A minibinder for Mycobacterium tuberculosis thymidylate kinase

The target is thymidylate kinase from Mycobacterium tuberculosis, an enzyme that phosphorylates dTMP to supply DNA synthesis. The site is a largely helical surface mixing hydrophobic and charged side chains.

Target sequence: MLIAIEGVDGAGKRTLVEKLSGAFRAAGRSVATLAFPRYGQSVAADIAAEALHGEHGDLASSVYAMATLFALDRAGAVHTIQGLCRGYDVVILDRYVASNAAYSAARLHENAAGKAAAWVQRIEFARLGLPKPDWQVLLAVSAELAGERSRGRAQRDPGRARDNYERDAELQQRTGAVYAELAAQGWGGRWLVVGADVDPGRLAATLAPPDVPS

Starting binder, 70 residues with two helices facing the site: NAQEEVLERLLTKAYFTIHKEIKRQLKEERLAAGLGNKGEEEDRRKLKAFMKTMAKKLKWAYEEAKIATQ

Predicted structure:
Amino acid sequence: MLIAIEGVDGAGKRTLVEKLSGAFRAAGRSVATLAFPRYGQSVAADIAAEALHGEHGDLASSVYAMATLFALDRAGAVHTIQGLCRGYDVVILDRYVASNAAYSAARLHENAAGKAAAWVQRIEFARLGLPKPDWQVLLAVSAELAGERSRGRAQRDPGRARDNYERDAELQQRTGAVYAELAAQGWGGRWLVVGADVDPGRLAATLAPPDVPS
Amino acid sequence: NAQEEVLERLLTKAYFTIHKEIKRQLKEERLAAGLGNKGEEEDRRKLKAFMKTMAKKLKWAYEEAKIATQ
């Protein structure tokens, strides 16, 4: 079973992956995990990271060029993902194809029904042959958590920190909105939306119900 | 069309950047294995095959983006 964990930066995805893995193992299931982008392992991911730090000229200014690099990173892992799915009961991906759709659409000021999300589905699932996940779990950040981050930064450096944070917060807010739309529309398959306080045992049971006698 | 030309230029730049980095990695692996000039021809064959696959995938990405921007 292939599960993708999705959410904006700072949502707590790594912690959820760890808790969910523990819940599946406690239920007697073997678990493998893989994170994307594969920084330090994938030439395409590393070029994208370098571009985000100002290298490679104006490469980072093109949403589609960056989305292509992230798609190439995942394409290089197709056989790895397939092998893990054969060898383990549960495979959990920390970010997957939907991340590219959410961030690309948000950067272009599009919604989940727009051209960028459709492009990602055609390229990554259809052309590049990436497997569709059985479940996509959106870890949604509460409005209170977002407000606490904003207030904390304003207290430390009110004038300058708020300007930079507002730009980052706006992109993260738009990306969160696109994620919610992807989940509501069943983009790329089935979705669940959870908060940071979700019970990992109940979540594991929802994603992979116990065997039923019949 | 101007957005399509910028995308094509940047994907071409990505292609050559990938080429340079893969060539560098193959050379480092060959030298670490103690092969020296032995294996240089095999490195060229590996690089050519890898870049043929990358070119195909980049072309798919570009052509689909053209459809999306029509």
């Amino acid at each position: 079973m292939l599960i993708a964990i999705e959410g904006v930066d700072g949502a707590g995805k790594r912690t959820l992956v760890e808790k969910l893995s523990g819940a599946f193992r406690a239920a007697g299931r073997s678990v493998a995990t893989l994170a994307f982008p594969r920084y330090g392992q994938s030439v395409a991911a590393d070029i994208a990271a370098e571009a985000l730090h100002g290298e490679h000229g104006d490469l980072a200014s093109s949403v589609y060029a960056m989305a292509t690099l992230f798609a190439l990173d995942r394409a290089g892992a197709v056989h790895t993902i397939q092998g893990l799915c054969r060898g383990y009961d549960v495979v959990i991906l920390d970010r997957y194809v939907a991340s590219n759709a959410a961030y690309s659409a948000a950067r272009l000021h599009e919604n989940a029904a727009g051209k960028a999300a459709a492009w990602v589905q055609r390229i990554e699932f259809a052309r590049l042959g990436l497997p569709k996940p059985d479940w996509q779990v959106l870890l949604a950040v509460s409005a209170e958590l977002a407000g606490e981050r904003s207030r904390g930064r304003a207290q430390r450096d009110p004038g300058r920190a708020r300007d930079n944070y507002e730009r980052d917060a706006e992109l993260q807010q738009r990306t969160g909105a696109v994620y919610a739309e992807l989940a509501a529309q069943g983009w790329g398959g089935r979705w669940l939306v959870v908060g940071a306080d979700v019970d990992p045992g109940r979540l594991a049971a929802t994603l992979a119900p116990p065997d039923v006698p019949s | 069309n101007a957005q399509e030309e910028v995308l094509e230029r940047l994907l071409t730049k990505a292609y050559f950047t990938i080429h340079k980095e893969i060539k560098r990695q193959l050379k480092e692996e060959r030298l670490a294995a103690g092969l020296g000039n032995k294996g240089e021809e095999e490195d060229r064959r590996k690089l050519k095959a890898f870049m043929k696959t990358m070119a195909k995938k980049l072309k798919w990405a570009y052509e689909e983006a053209k459809i999306a921007t029509q």

The structures and binding effects described here may be believable, but all are computed and none is measured. Each step alters the incumbent, the best design so far, and is judged against it. Replacements are always in the binder.

1. Does A68Q, in helix 2 where the alanine makes a backbone hydrogen bond to target Lys115, enhance binding? No, it is predicted to reduce binding sharply. The binder cannot be placed reliably, so crowding by the longer side chain is only a guess.

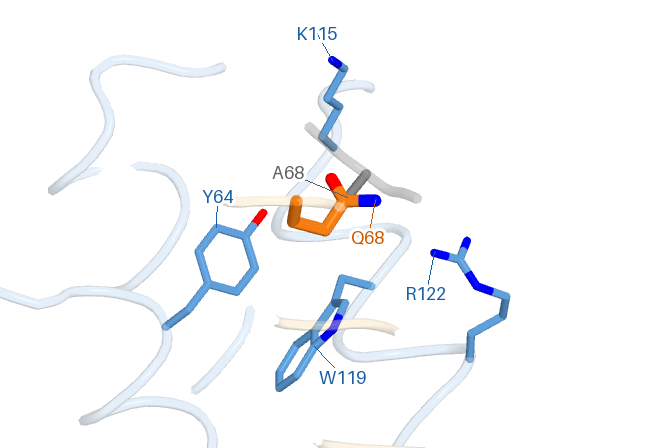
A68Q is shown with the old side chain gray, the new one orange, and target Tyr64, Lys115, Trp119 and Arg122 blue. Each close-up shows one of several predicted models, with close polar atoms joined by dashes; the text counts only contacts that most of the models share.

2. What is the likely effect of T17H, which replaces a helix 1 threonine resting on target Ile47? Likely a large loss in binding. No trustworthy arrangement of the complex emerges; perhaps a rigid, polar ring fits poorly against the isoleucine.

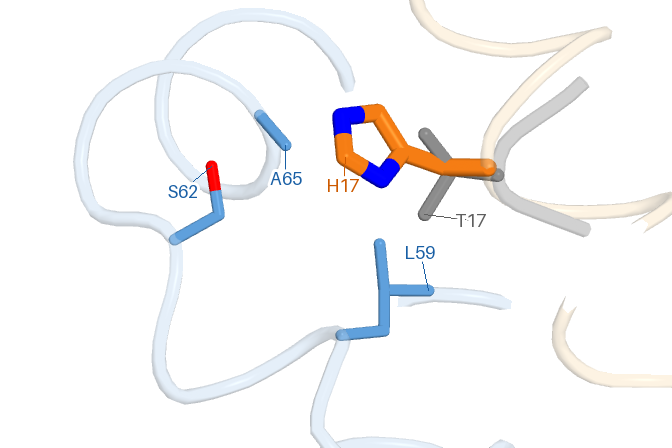
T17H appears with target Leu59, Ser62 and Ala65, the old binder laid onto the new pose.

3. Does A68P, at the alanine whose backbone bonds to target Lys115, compromise binding? No, it is predicted to match the incumbent, which stays. Proline only grazes Lys115, but binder Glu64, Ala65 and Thr69 gain contacts with target Arg122, Trp119 and Lys115 respectively, which may compensate.

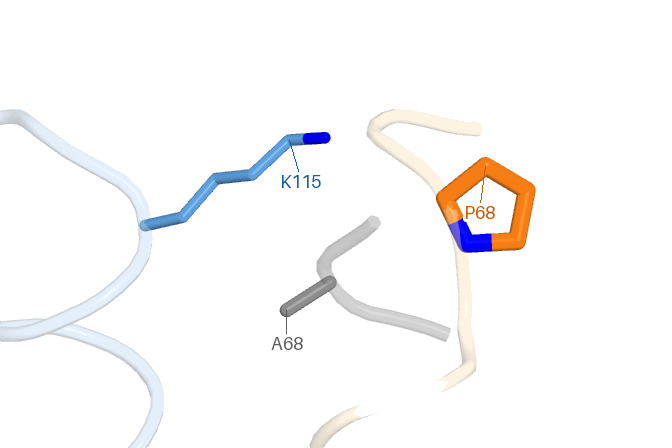
A68P appears with target Lys115, the old binder laid onto the new pose.

4. Helix 2's Glu64 forms salt bridges with target Arg122 and Arg127 and touches Ile123, so does E64L weaken or strengthen the grip? It greatly weakens the predicted grip, leaving the binder's position uncertain. Losing the charge pairs may be more than this version of the interface can bear.

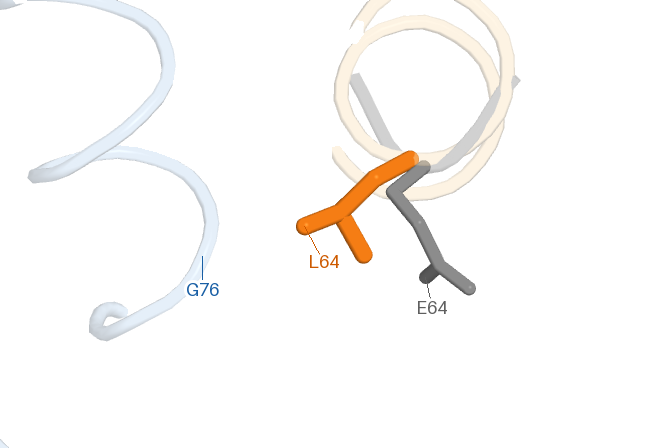
E64L appears with target Gly76, the old binder laid onto the new pose.

5. Does E21K, at a helix 1 glutamate lying against target Val43, enhance binding? Yes, predicted binding improves greatly, and this variant becomes the incumbent. The lysine keeps target Val43, adds Ile47 and forms a salt bridge with Glu50. Reversing the charge probably turns repulsion into attraction, while the lysine's hydrocarbon stem covers the hydrophobic pair.

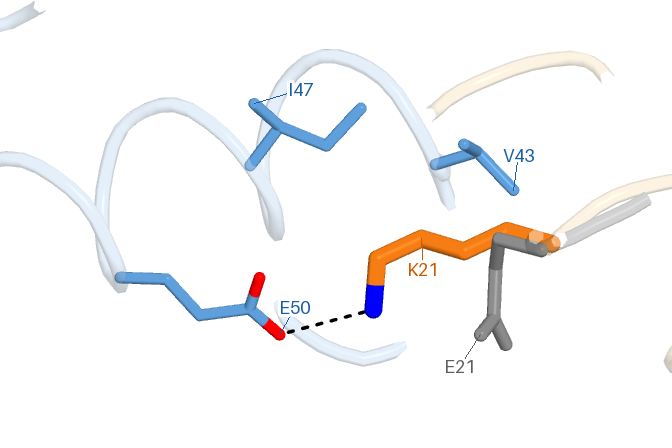
E21K is shown beside target Val43, Ile47 and Glu50.

6. What is the likely effect of I18W, where helix 1's isoleucine sits against target Val43 and Ile47? Likely a steep loss in binding. Tryptophan keeps both and reaches target Ala44, Leu69 and Leu72, but binder Met54 loses its contact with Leu72. The bulky ring may disturb the fit between the helices despite touching more of the target.

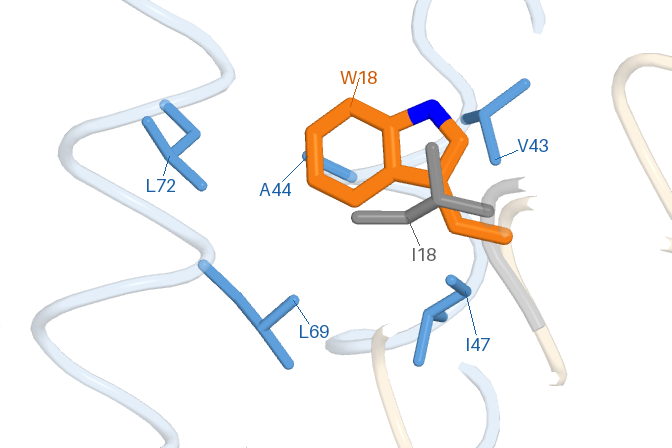
I18W is shown among target Val43, Ala44, Ile47, Leu69 and Leu72.

7. Does K57R, at a helix 2 lysine lying across target Leu72 and Leu128, compromise binding? No, it is a slight predicted improvement and is carried forward. Arginine keeps both leucines and also touches target Ala75, so its longer reach may add a little packing.

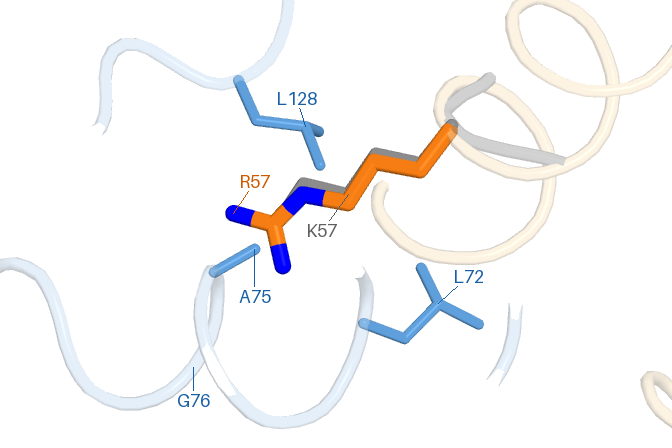
K57R is shown with target Leu72, Ala75, Gly76 and Leu128.

8. Binder Val6 has no steady partner, while Arg57 touches target Leu72, Ala75 and Leu128; does V6E+R57Q weaken or strengthen the grip? Neither, the predicted grip is essentially unchanged, and the pair is dropped. In helix 1, Glu6 sits near the like-charged target Asp58, while binder Gln57 keeps only the leucines. Binder Met54 and Gln70 lose their contacts with target Leu72 and Lys115. These seemingly unfavorable shifts do not explain the even result.

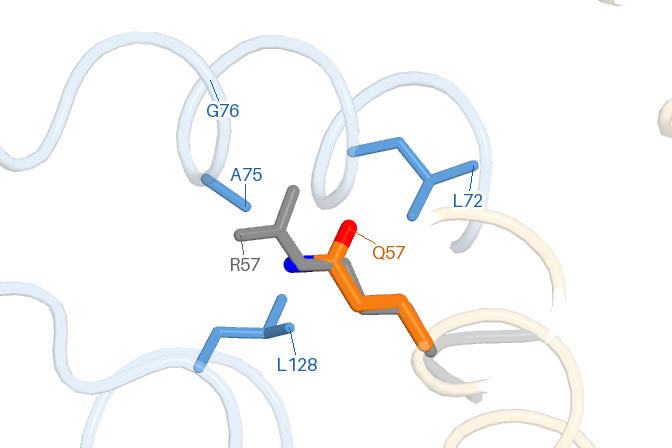
The R57Q replacement is shown with target Leu72, Ala75, Gly76 and Leu128.

9. Does W60D, which removes a helix 2 ring resting on target Arg127 and Leu128, enhance binding? No, modelled binding is about the same, and tryptophan stays. Aspartate gives up Leu128 but forms a salt bridge with Arg127, against which binder Glu64 now also packs. Charge pairing may offset the lost hydrophobic contact.

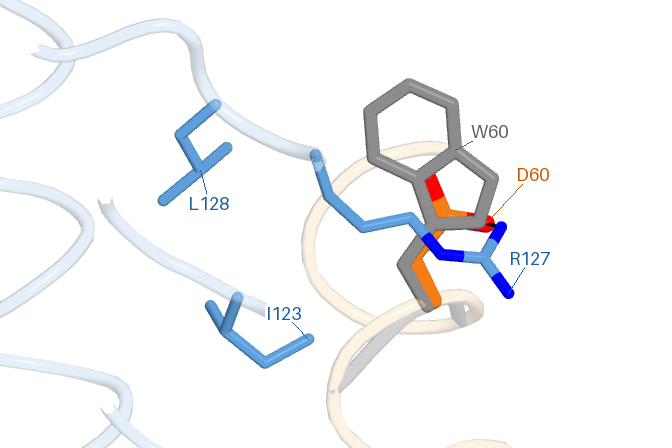
W60D is shown beside target Ile123, Arg127 and Leu128.

10. What is the likely effect of T17L+I22Y, at helix 1 residues touching target Ile47 and Val43 respectively? Likely a slight gain in binding, and both replacements join the incumbent. Binder Leu17 spans target Ile47 and His56, while the tyrosine keeps Val43. Binder Gln25 gains a hydrogen bond to the backbone of target Gln41, and binder Phe50 meets Val43, though binder Gln70 loses its bond to target Lys115. Broader packing may help, but neither replacement can be credited alone.

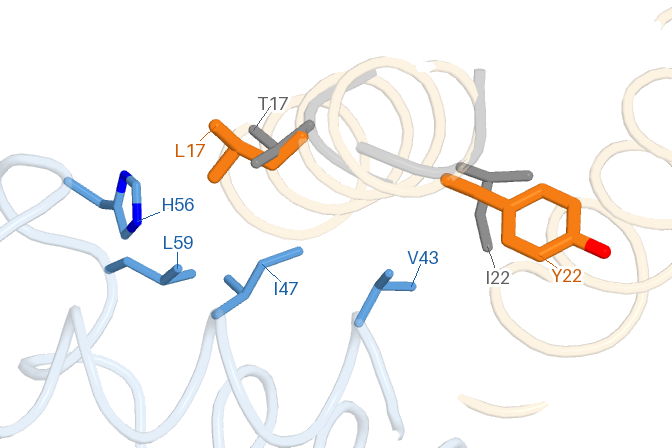
T17L+I22Y is shown with target Val43, Ile47, His56 and Leu59.

11. Does R57Q alone compromise binding, now that the arginine touches just target Leu72 and Leu128? No, it is predicted to match the incumbent, which keeps arginine. Glutamine holds both leucines, although binder Met54 and Ala65 slip from target Leu72 and Tyr64. The side chain's stem seems to matter more here than its charge.

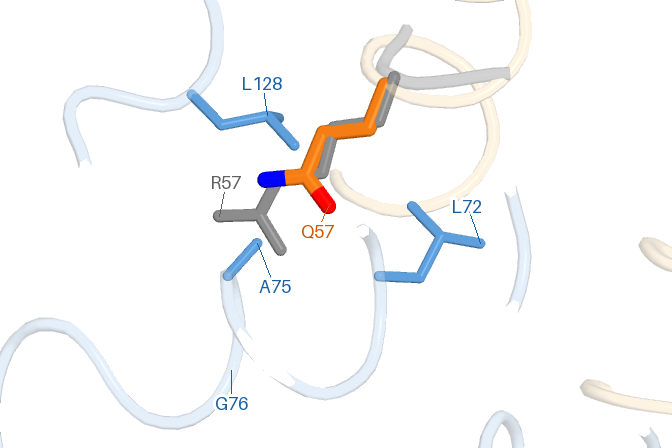
R57Q is shown beside target Leu72, Ala75, Gly76 and Leu128.

12. Does L10Y, at a helix 1 leucine against target loop residues Asp58 and Leu59, weaken or strengthen the grip? Neither, the computed grip hardly moves, and leucine stays. Tyrosine keeps both contacts, touches target Ser62 and hydrogen bonds to Asp58 and Ser61. Other contacts form too, but binder Arg9 loses its salt bridge with Asp58 and binder Gln25 and Ala68 lose hydrogen bonds, so the changes may cancel.

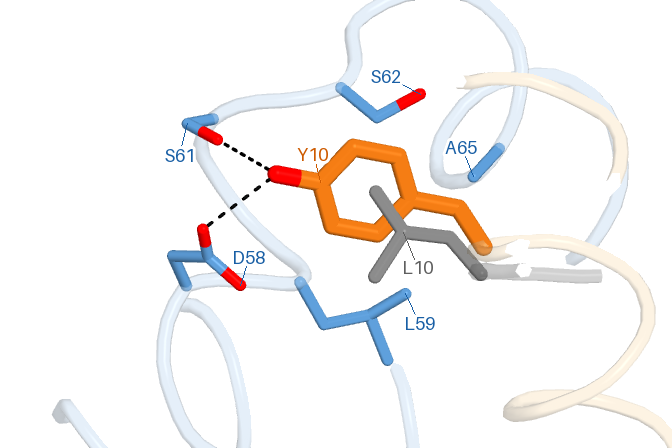
L10Y is shown among target Asp58, Leu59, Ser61, Ser62 and Ala65.

13. Does E64M, at the glutamate that pairs with target Arg122 and Arg127 and touches Ile123, enhance binding? No, predicted binding is essentially unaltered, and glutamate stays. Methionine lies against Arg122 and Ile123 without salt bridges, and contacts at the binder's tail rearrange. It may fit better than leucine does in step 4, or the improved incumbent may better tolerate losing the charge.

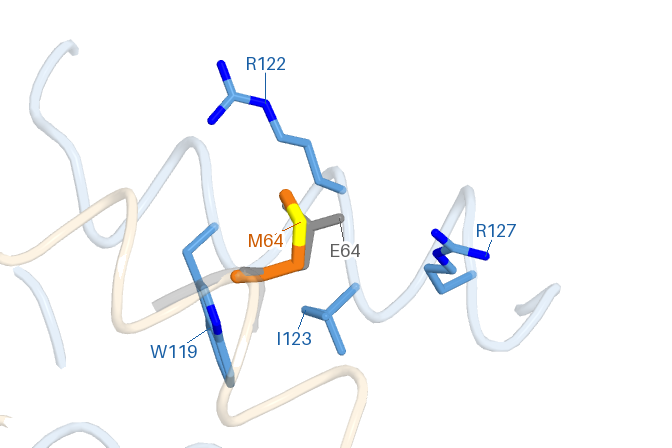
E64M is shown with target Trp119, Arg122, Ile123 and Arg127.

14. What is the likely effect of M54I, where helix 2's methionine leans on target Leu72? Likely no real change in binding, so methionine remains. Isoleucine touches the same leucine, and shifts elsewhere include a salt bridge from binder Glu63 to target Arg127. Either hydrophobic side chain appears adequate.

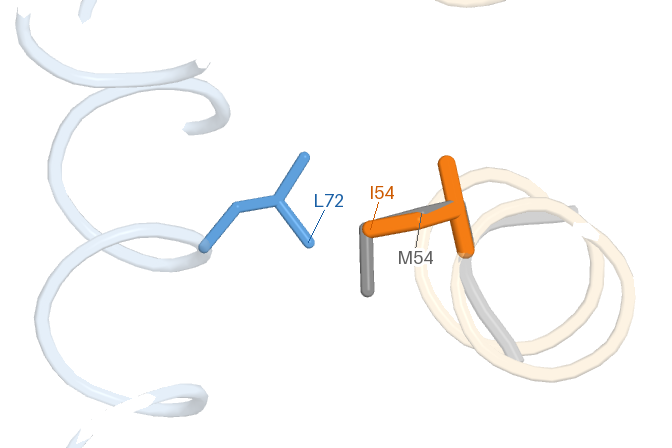
M54I is shown beside target Leu72.

15. Does W60Q, at the tryptophan covering target Arg127 and Leu128, compromise binding? No, it is expected to match the incumbent, and it is not carried forward. Glutamine only brushes target Ile123, Arg127 and Leu128. Binder Ala65 and Ala68 gain packing around target Trp119, though Ala68 loses its bond to target Lys115. The ring appears dispensable, perhaps because the helix's end adjusts.

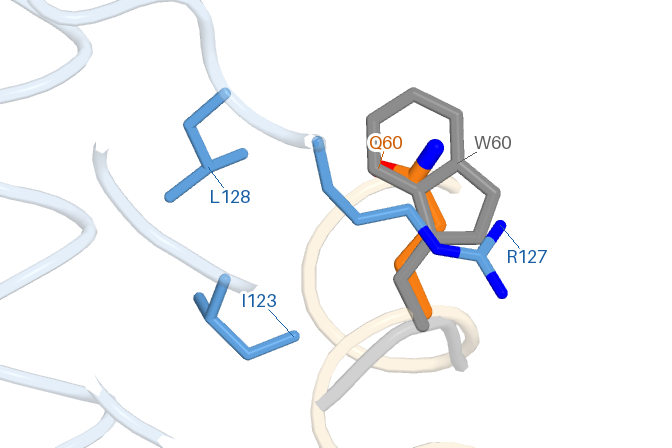
W60Q is shown with target Ile123, Arg127 and Leu128.

The best design overall carries T17L+E21K+I22Y+K57R. It is predicted to bind far better than the start, with a confidently modelled interface.

Final binder: NAQEEVLERLLTKAYFLIHKKYKRQLKEERLAAGLGNKGEEEDRRKLKAFMKTMAKRLKWAYEEAKIATQ

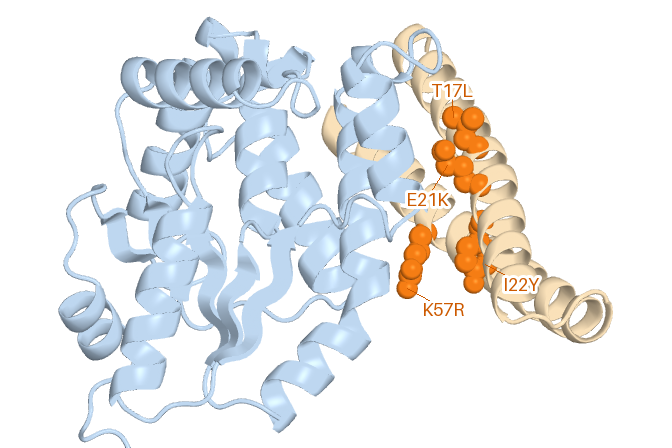
The whole complex shows the target pale blue and the binder pale orange, with the side chains of T17L+E21K+I22Y+K57R as orange spheres.

What does this target want from a binder? On helix 1, the predictions most clearly favor lysine at position 21, pairing with target Glu50 while covering Val43 and Ile47. They favor a moderately sized aliphatic residue at 18 and, slightly, leucine at 17 together with tyrosine at 22. Binder Leu7 and Leu11 also pack around target Ala65, though no step tests them.

On helix 2, they favor hydrocarbon against target Leu72, from methionine or isoleucine at 54 and a long stem at 57, where arginine edges out lysine and glutamine does about as well as arginine. Glutamate at 64 suits target Arg122 and Arg127, although methionine serves in an improved design. Binder position 60 tolerates quite different side chains, and 10 accepts leucine or tyrosine.

The predictions disfavor histidine at 17, tryptophan at 18, leucine at 64 and glutamine at 68, at least in the designs where they are tried. Overall, they favor matched charge and a comfortable fit over simply touching more of the target.